Side-chain replacements in a nanobody against a Thorarchaeota AsnC/Lrp protein

The target was the transcription regulator AsnC/Lrp ligand binding domain-containing protein from Candidatus Thorarchaeota.

Target sequence: MALTAFILVKVEGMTNREVLEQIIALEETEEAYIIFGAFDIIVKALFKSNEDMSAYVVEKLRGIDGVGETQTNVCATCD

Starting nanobody, numbered sequentially rather than by an antibody scheme: QVQLVESGGGLVQAGGSLRLSCAASGFTSSDFVSAWFRRAPGKEREFVAAIFWISGGTYYTDSVKGRFTISRDHAKNTVSLQMNSLRPEDTAVYYCARLERGYSVRRSEYYDYWGQGTRVTVSA

Computed backbone of the complex, before any changes:
């Protein structure tokens, strides 16, 4: 069963564009956009499991220089 | 009318080099990603390399890192793929593609425009 998540990303020490480009280059990322508000980027990503989602957030997303705080919101009703 | 045209494919011995080129015409956007995908016989199209047109940032699939280099030429409106240390498993039809939205650069289904493909054959 596929999981969809929306991940909010706070950018620190880098430009939003620099971080965005690295995020949309990740395999699991479906799309991402620079946004206004408490967070700087919103990411939509797809996973085969909770384990894959956790690895993406912890290892790939947070491994990008300039990614600070992240907040993962698993989609309740995504089509 | 928008168009992507690949060139530079051919037959080469293992260990050799080829340079592929992709010429673009008719496009109006300057904020896009150019990429190369390839399809080996009997396989699905796979991501090879991408370059962000404005920033010049580059990304590669693991099997080609250190051997292939994607580059861009703003003046000629072309994207190139320098392929060194070629291996038989690099044999494929190589496609130039262009993505103008904020979708993943690695997924072929999100690319809006495609070239016709150029064949690369690497003999043992």
């Amino acid at each position: 069963m596929a999981l969809t998540a929306f991940i909010l990303v706070k950018v620190e020490g880098m430009t939003n564009r620099e971080v965005l480009e690295q995020i949309i280059a990740l395999e699991e990322t479906e799309e991402a956009y620079i946004i206004f508000g408490a967070f700087d980027i919103i990411v939509k990503a797809l996973f085969k499991s909770n384990e894959d989602m956790s690895a993406y957030v912890v290892e790939k997303l947070r491994g990008i220089d300039g990614v600070g705080e992240t907040q993962t919101n698993v989609c309740a009703t995504c089509d | 009318q928008v168009q992507l045209v690949e060139s530079g494919g051919g037959l080469v011995q293992a260990g050799g080099s080829l340079r592929l080129s992709c010429a673009a015409s008719g496009f109006t956007s300057s904020d896009f990603v150019s990429a190369w995908f390839r399809r080996a016989p009997g396989k699905e199209r796979e991501f090879v390399a991408a370059i962000f047109w404005i920033s010049g940032g580059t990304y590669y699939t693991d099997s080609v890192k250190g051997r292939f280099t994607i580059s861009r030429d703003h003046a000629k409106n072309t994207v190139s793929l320098q392929m060194n240390s070629l291996r038989p498993e690099d044999t494929a039809v190589y496609y130039c593609a262009r993505l103008e939205r904020g979708y993943s650069v690695r997924r072929s289904e999100y690319y809006d425009y495609w070239g016709q493909g150029t064949r690369v054959t690497v003999s043992a």

Every structure and every effect on binding described here was a computational prediction, not a measurement.

1. The first mutant carried F52N, in the binder's CDR2 loop. The starting design, our incumbent, could not be placed reliably on the target, so F52 had no contacts we could trust. The replacement decreased the binder's predicted affinity. The mutant's placement was also uncertain, so no contact explained the cost of trading an aromatic ring for a small amide.

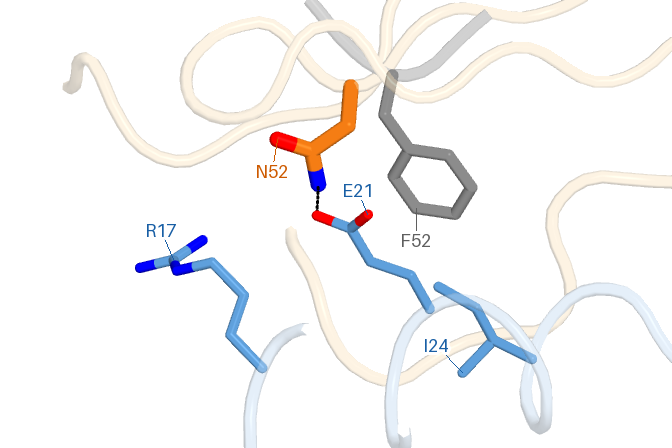
Binder replacement F52N, with the old side chain in gray, the new one in orange, and target residues R17, E21 and I24 in blue. Dashes in these pictures mark polar contacts in a single prediction; the text follows the consensus of the predictions, so the two can differ.

2. Next came F52Y, at the same CDR2 phenylalanine, whose partners were still unknown. The predicted effect on affinity was detrimental, and the incumbent stayed. The tyrosine had no dependable contacts either. It differs from phenylalanine by just a hydroxyl, which suggested that even a little added polarity or bulk was unwelcome here.

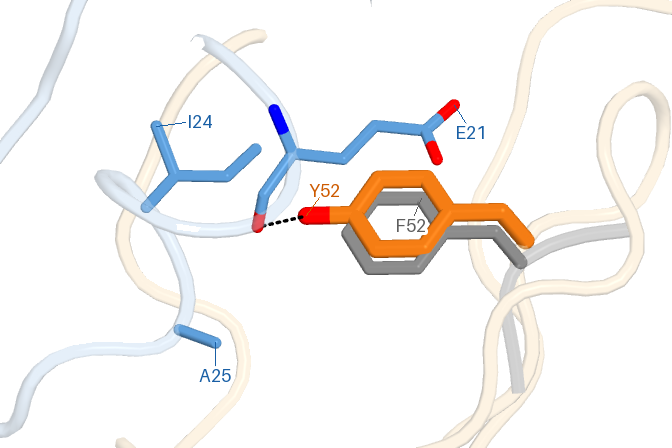
Binder replacement F52Y, shown with target residues E21, I24 and A25.

3. F52R put a long, positively charged side chain in place of that same ring. This mutant was predicted to be a weaker binder than the incumbent. Its position on the target remained unresolved. The target is rich in glutamates, but a complementary charge at this position apparently did not make up for losing phenylalanine.

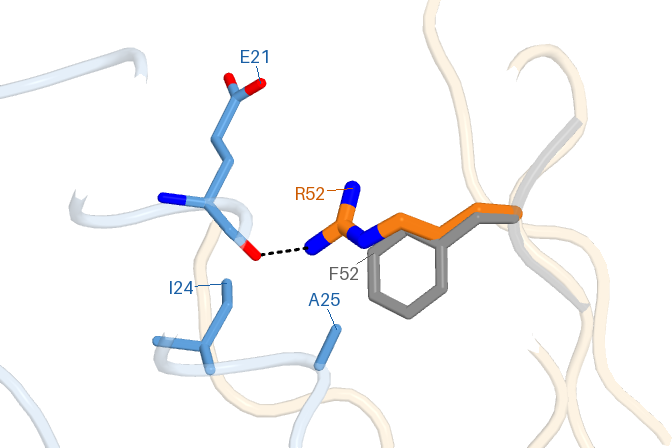
F52R with target residues E21, I24 and A25, the old binder laid onto the new pose.

4. In the binder's CDR3, Y103V and S104L together replaced two hydroxyl-bearing residues, neither with established contacts, by aliphatic ones. In this mutant, the binder's modelled hold on the target was weaker. No trustworthy arrangement of the complex emerged, and the loss could not be assigned to either replacement alone.

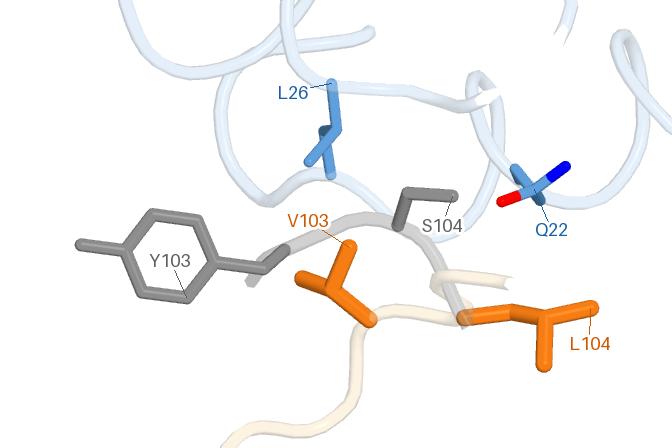
Y103V and S104L with target residues Q22 and L26, the old binder superimposed on the new pose.

5. S104R changed only the CDR3 serine, whose surroundings on the target were undefined. The replacement lowered the binder's computed affinity. The arginine could not be located with confidence, so any explanation was a guess, but one possibility was that the position had little room for a long side chain.

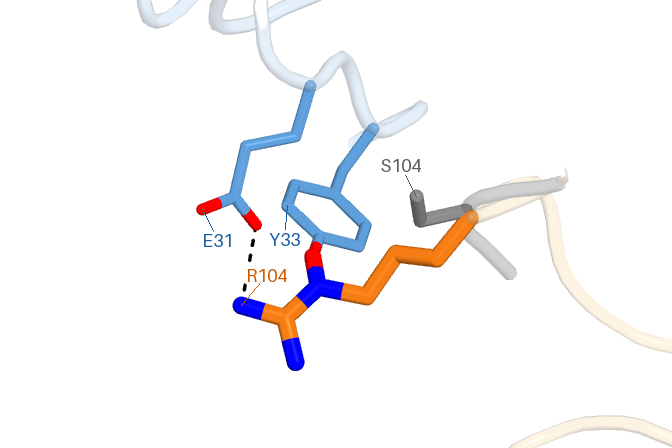
S104R with target residues E31 and Y33, the old binder overlaid on the new pose.

6. Back in CDR2, F52L exchanged the phenylalanine, still without assigned partners, for another hydrophobic residue. The expected effect on affinity was unfavorable. Again there were no reliable contacts to inspect. With asparagine, tyrosine, arginine and now leucine all falling short, the position seemed to prefer a flat, nonpolar ring over hydrophobicity alone.

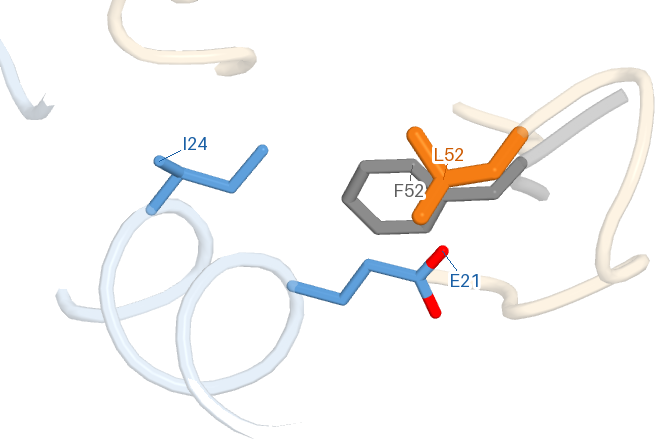
Binder replacement F52L, shown with target residues E21 and I24.

7. Y110L replaced a tyrosine late in the binder's CDR3, for which the starting model offered no firm contacts. The mutant came out as a weaker predicted binder than the incumbent. Its docking was uncertain too. Leucine lacks both the ring and the hydroxyl, and either might have mattered.

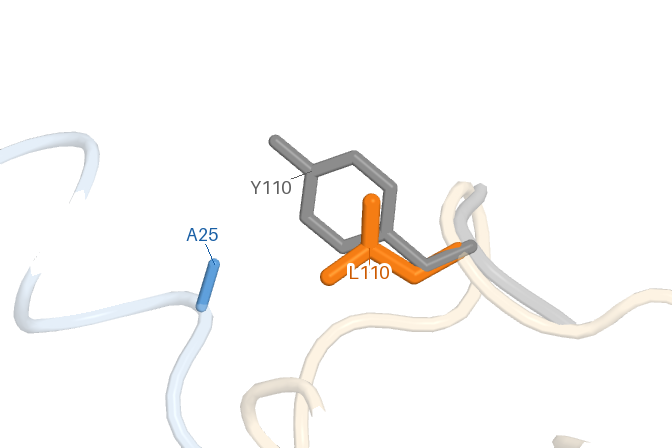
Y110L with target residue A25, the old binder laid onto the new pose.

8. S104V swapped the CDR3 serine, its partners still undefined, for a compact, branched hydrophobe. The binder's predicted hold on the target was weaker, and the complex stayed unresolved. Valine is much smaller than arginine, so beyond a simple size limit, the serine hydroxyl or its freedom from branching may have counted.

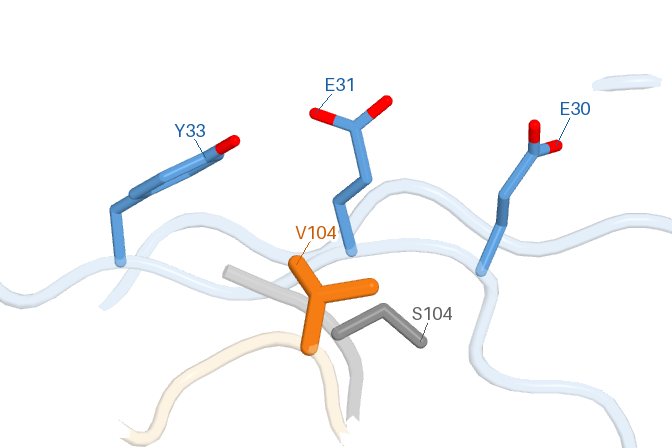
S104V with target residues E30, E31 and Y33, the old binder superimposed on the new pose.

9. Y110R revisited the CDR3 tyrosine, also without known partners, this time introducing a charged hydrogen-bond donor. The change decreased the binder's computed affinity. No credible contacts accounted for that, but since neither leucine nor arginine could stand in, tyrosine's combination of ring and hydroxyl seemed useful.

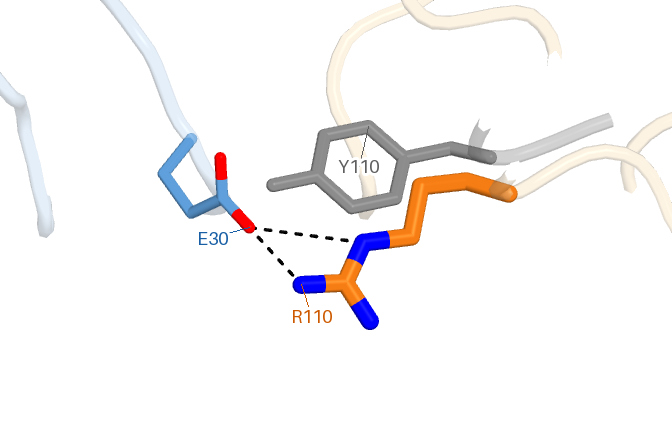
Binder replacement Y110R, shown with target residue E30.

10. S55R and R107M added an arginine to the binder's CDR2 and removed one from CDR3, at positions with no established contacts. Their joint effect on predicted affinity was detrimental, so the starting design remained the incumbent. This mutant also lacked a reliable placement. Net charge was unchanged, which hinted that the location of the charge or the shape of the side chains mattered, though the two replacements could not be separated.

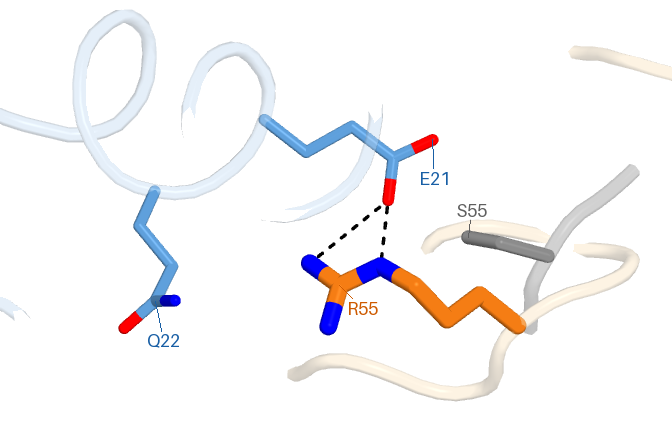
Binder replacement S55R, shown with target residues E21 and Q22.

11. V105I and E109Y, both in CDR3, lengthened a valine and exchanged a glutamate for tyrosine. Neither old residue had contacts we could assign. This mutant was predicted to be a stronger binder than the incumbent and took its place, carrying both replacements forward. Now there was an interface to read. Binder I105 made a backbone-to-backbone hydrogen bond with target I24 and rested against I24 and A25 in a target helix, while binder Y109 hydrogen-bonded to target E30. The larger aliphatic group may have covered the helix better, and losing the glutamate may have relieved repulsion from target E30. Neither replacement was tested alone.

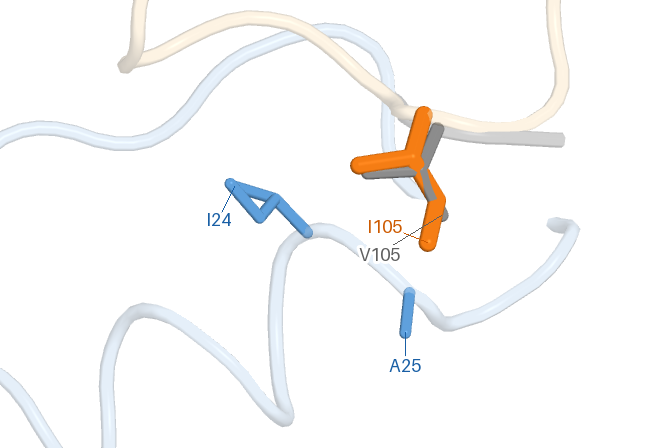
Binder replacement V105I, shown with target residues I24 and A25.

12. G102F added a ring at a CDR3 glycine whose backbone had hydrogen-bonded to the backbone of A32, in a target strand. The binder's modelled hold on the target was much stronger, and this mutant became the incumbent. The backbone bond was no longer seen, and F102 instead lay against target R17 and I24. Burying the ring against an isoleucine and an arginine's long side chain probably more than repaid the lost bond. Replacing glycine might also have stiffened the loop.

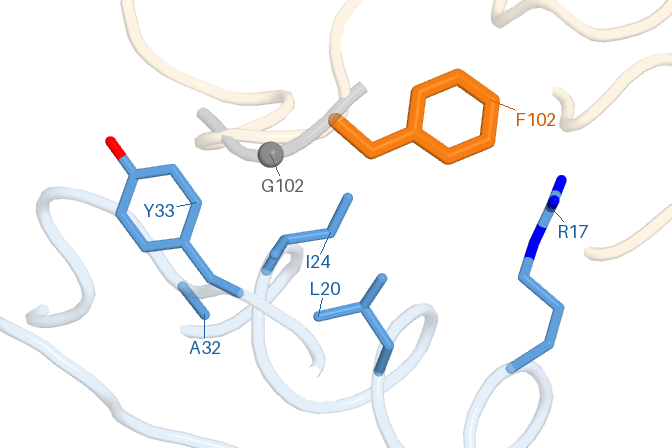
Binder replacement G102F, shown with target residues R17, L20, I24, A32 and Y33.

13. F52Y was then tried on this new background, where binder F52 sat against target E21 and I24. The replacement sharply decreased predicted affinity and was not kept. Y52 retained both contacts and added a hydrogen bond to the backbone of target E21. Elsewhere, however, binder F102 traded target I24 for L20, and binder Y103 lost touch with target Y33. Accommodating the hydroxyl seemed to disturb the CDR3 packing by more than the new bond was worth. Tyrosine had now lost to phenylalanine on both backgrounds.

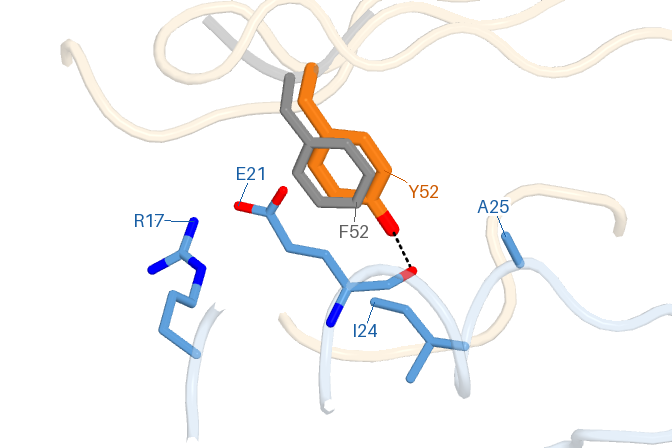
Binder replacement F52Y, shown with target residues R17, E21, I24 and A25.

14. D31G in CDR1 came paired with R107W in CDR3. Binder D31 had formed a salt bridge with target R17. Binder R107 had lain against target E30, formed a salt bridge with it, and hydrogen-bonded to the backbone of target E27 and T29. The computed effect on affinity was severely detrimental. G31 made no lasting contact, and W107 offered only packing against target E30 and L46. Binder F32 took over target R17 and I24 from binder F102, and binder Y103 came away from target Y33. Losing both charge pairings was a likely cause, but each replacement's share was unknown.

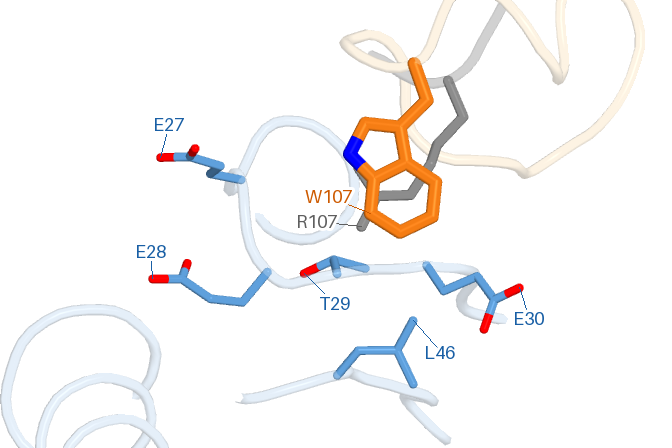
Binder replacement R107W, shown with target residues E27, E28, T29, E30 and L46.

15. Y103L replaced a CDR3 tyrosine that rested on E31 and Y33 of the target strand. The mutant was a stronger predicted binder than the incumbent and succeeded it. L103 touched the same target residues, so the contacts did not explain the gain. Perhaps the smaller side chain fitted the strand more easily. The earlier valine here had come with S104L on a different background, so it offered no clean comparison.

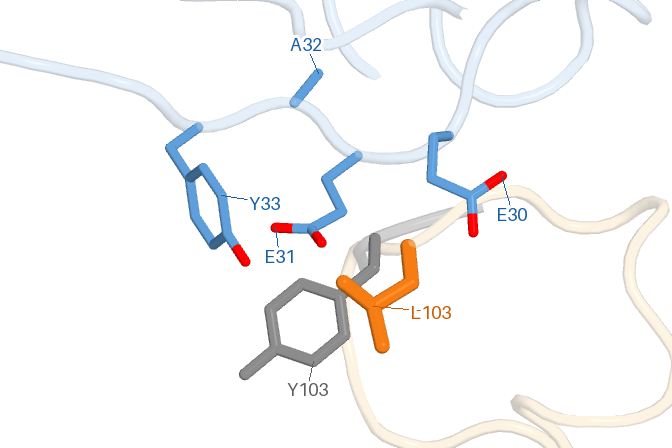
Binder replacement Y103L, shown with target residues E30, E31, A32 and Y33.

16. R106F changed a CDR3 arginine that hydrogen-bonded to the backbone of target A25 and lay along target A25 and E27. In this mutant, the binder's predicted hold was far weaker, and the incumbent stood. F106 kept that packing and also reached target L26, but the hydrogen bond was gone. Wider nonpolar contact apparently could not replace a donor to the backbone, or a positive charge beside an acidic loop.

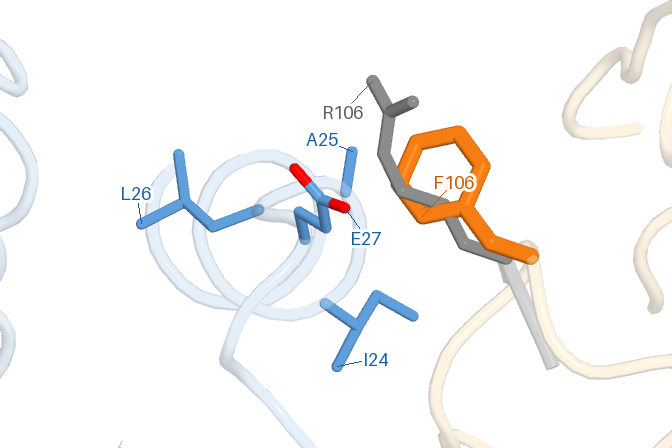
Binder replacement R106F, shown with target residues I24, A25, L26 and E27.

17. R107Y altered the neighboring arginine, which hydrogen-bonded to the backbone of target E27 and T29 and formed a salt bridge with target E30. The change greatly reduced the binder's modelled affinity. Y107 merely leaned on target E30. Arginine can donate hydrogen bonds in several directions while pairing with a carboxylate, which probably suited this loop. The earlier methionine and tryptophan mutants fitted that reading, although each carried a second replacement.

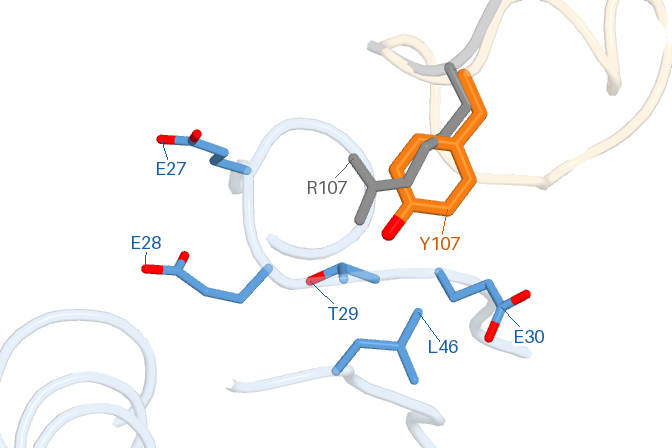
Binder replacement R107Y, shown with target residues E27, E28, T29, E30 and L46.

18. Y109N shortened the CDR3 residue that both touched and hydrogen-bonded to target E30. The expected effect on affinity was detrimental, and tyrosine stayed. N109 had no persistent contact with the target, and binder R107 lost its bonds to the backbone of target E27 and T29. Asparagine was presumably too short to reach, and the tyrosine may also have helped hold R107 in position.

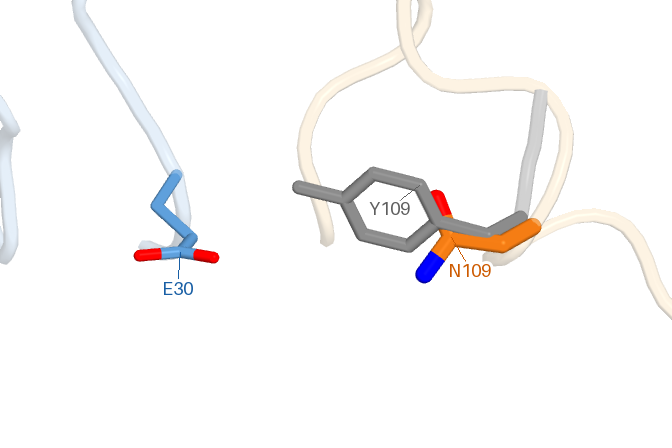
Binder replacement Y109N, shown with target residue E30.

19. F52I and S104V changed CDR2 and CDR3 together. Binder F52 had rested against target E21 and I24, while binder S104 had hydrogen-bonded to the backbone of target T29 and touched target E30. This mutant was predicted to be a far weaker binder than the incumbent, which was retained. The complex could no longer be modelled with confidence. Loss of the ring and loss of the hydroxyl were both plausible causes, in line with the earlier single replacements at these positions, but their contributions could not be separated.

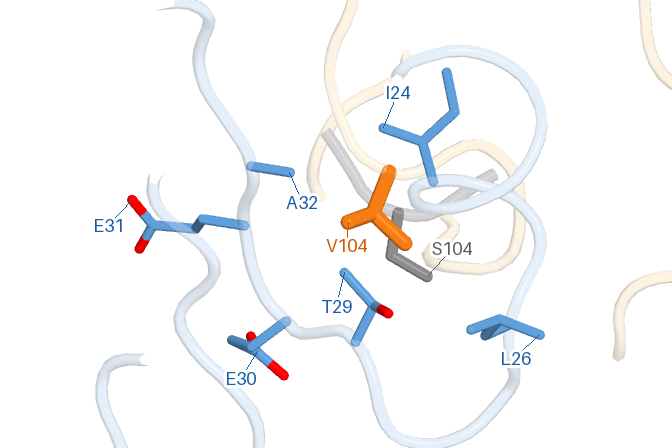
Binder replacement S104V, shown with target residues I24, L26, T29, E30, E31 and A32.

The best design overall was mutant 15, carrying G102F, Y103L, V105I and E109Y. It ranked far above the start in predicted binding, and its interface was modelled with confidence.

Its sequence: QVQLVESGGGLVQAGGSLRLSCAASGFTSSDFVSAWFRRAPGKEREFVAAIFWISGGTYYTDSVKGRFTISRDHAKNTVSLQMNSLRPEDTAVYYCARLERFLSIRRSYYYDYWGQGTRVTVSA

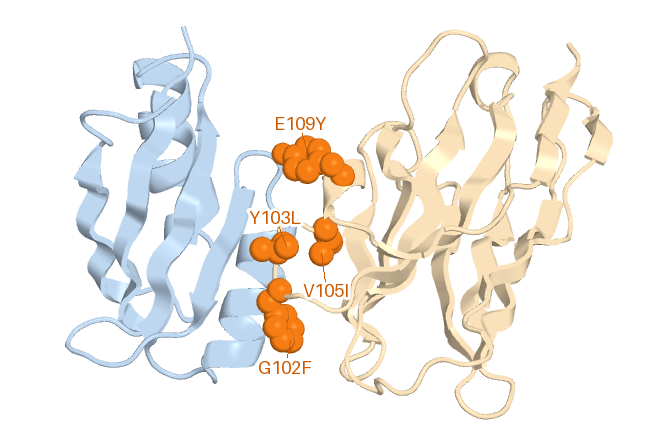
The whole final complex, with the target in pale blue, the binder in pale orange, and the side chains that differ from the start as orange spheres.

So what did this target want from a binder? Along its helix, the predictions favored hydrophobic cover around target I24, supplied by binder F52, F102 and I105. Phenylalanine beat everything tried at 52 and brought a large gain at 102, whereas I105 was only ever introduced together with Y109. Around that patch, binder D31 paired with target R17, binder S55 hydrogen-bonded to target E21, and binder Y59 touched target A25, although none of these was tested alone. Over E31 and Y33 of the target strand, leucine was preferred to tyrosine at binder position 103.

From the end of the target helix through the acidic loop to E30, the predictions favored hydrogen-bond donors and positive charge. That meant a small serine at binder position 104 and arginines at 106 and 107 to engage the target backbone, with binder R107, Y109 and Y110 converging on target E30. They argued against trading those arginines for aromatic rings, enlarging S104, shortening Y109, or replacing F52 or Y110. Even an added hydrogen bond was not favored when it came with disturbed packing nearby.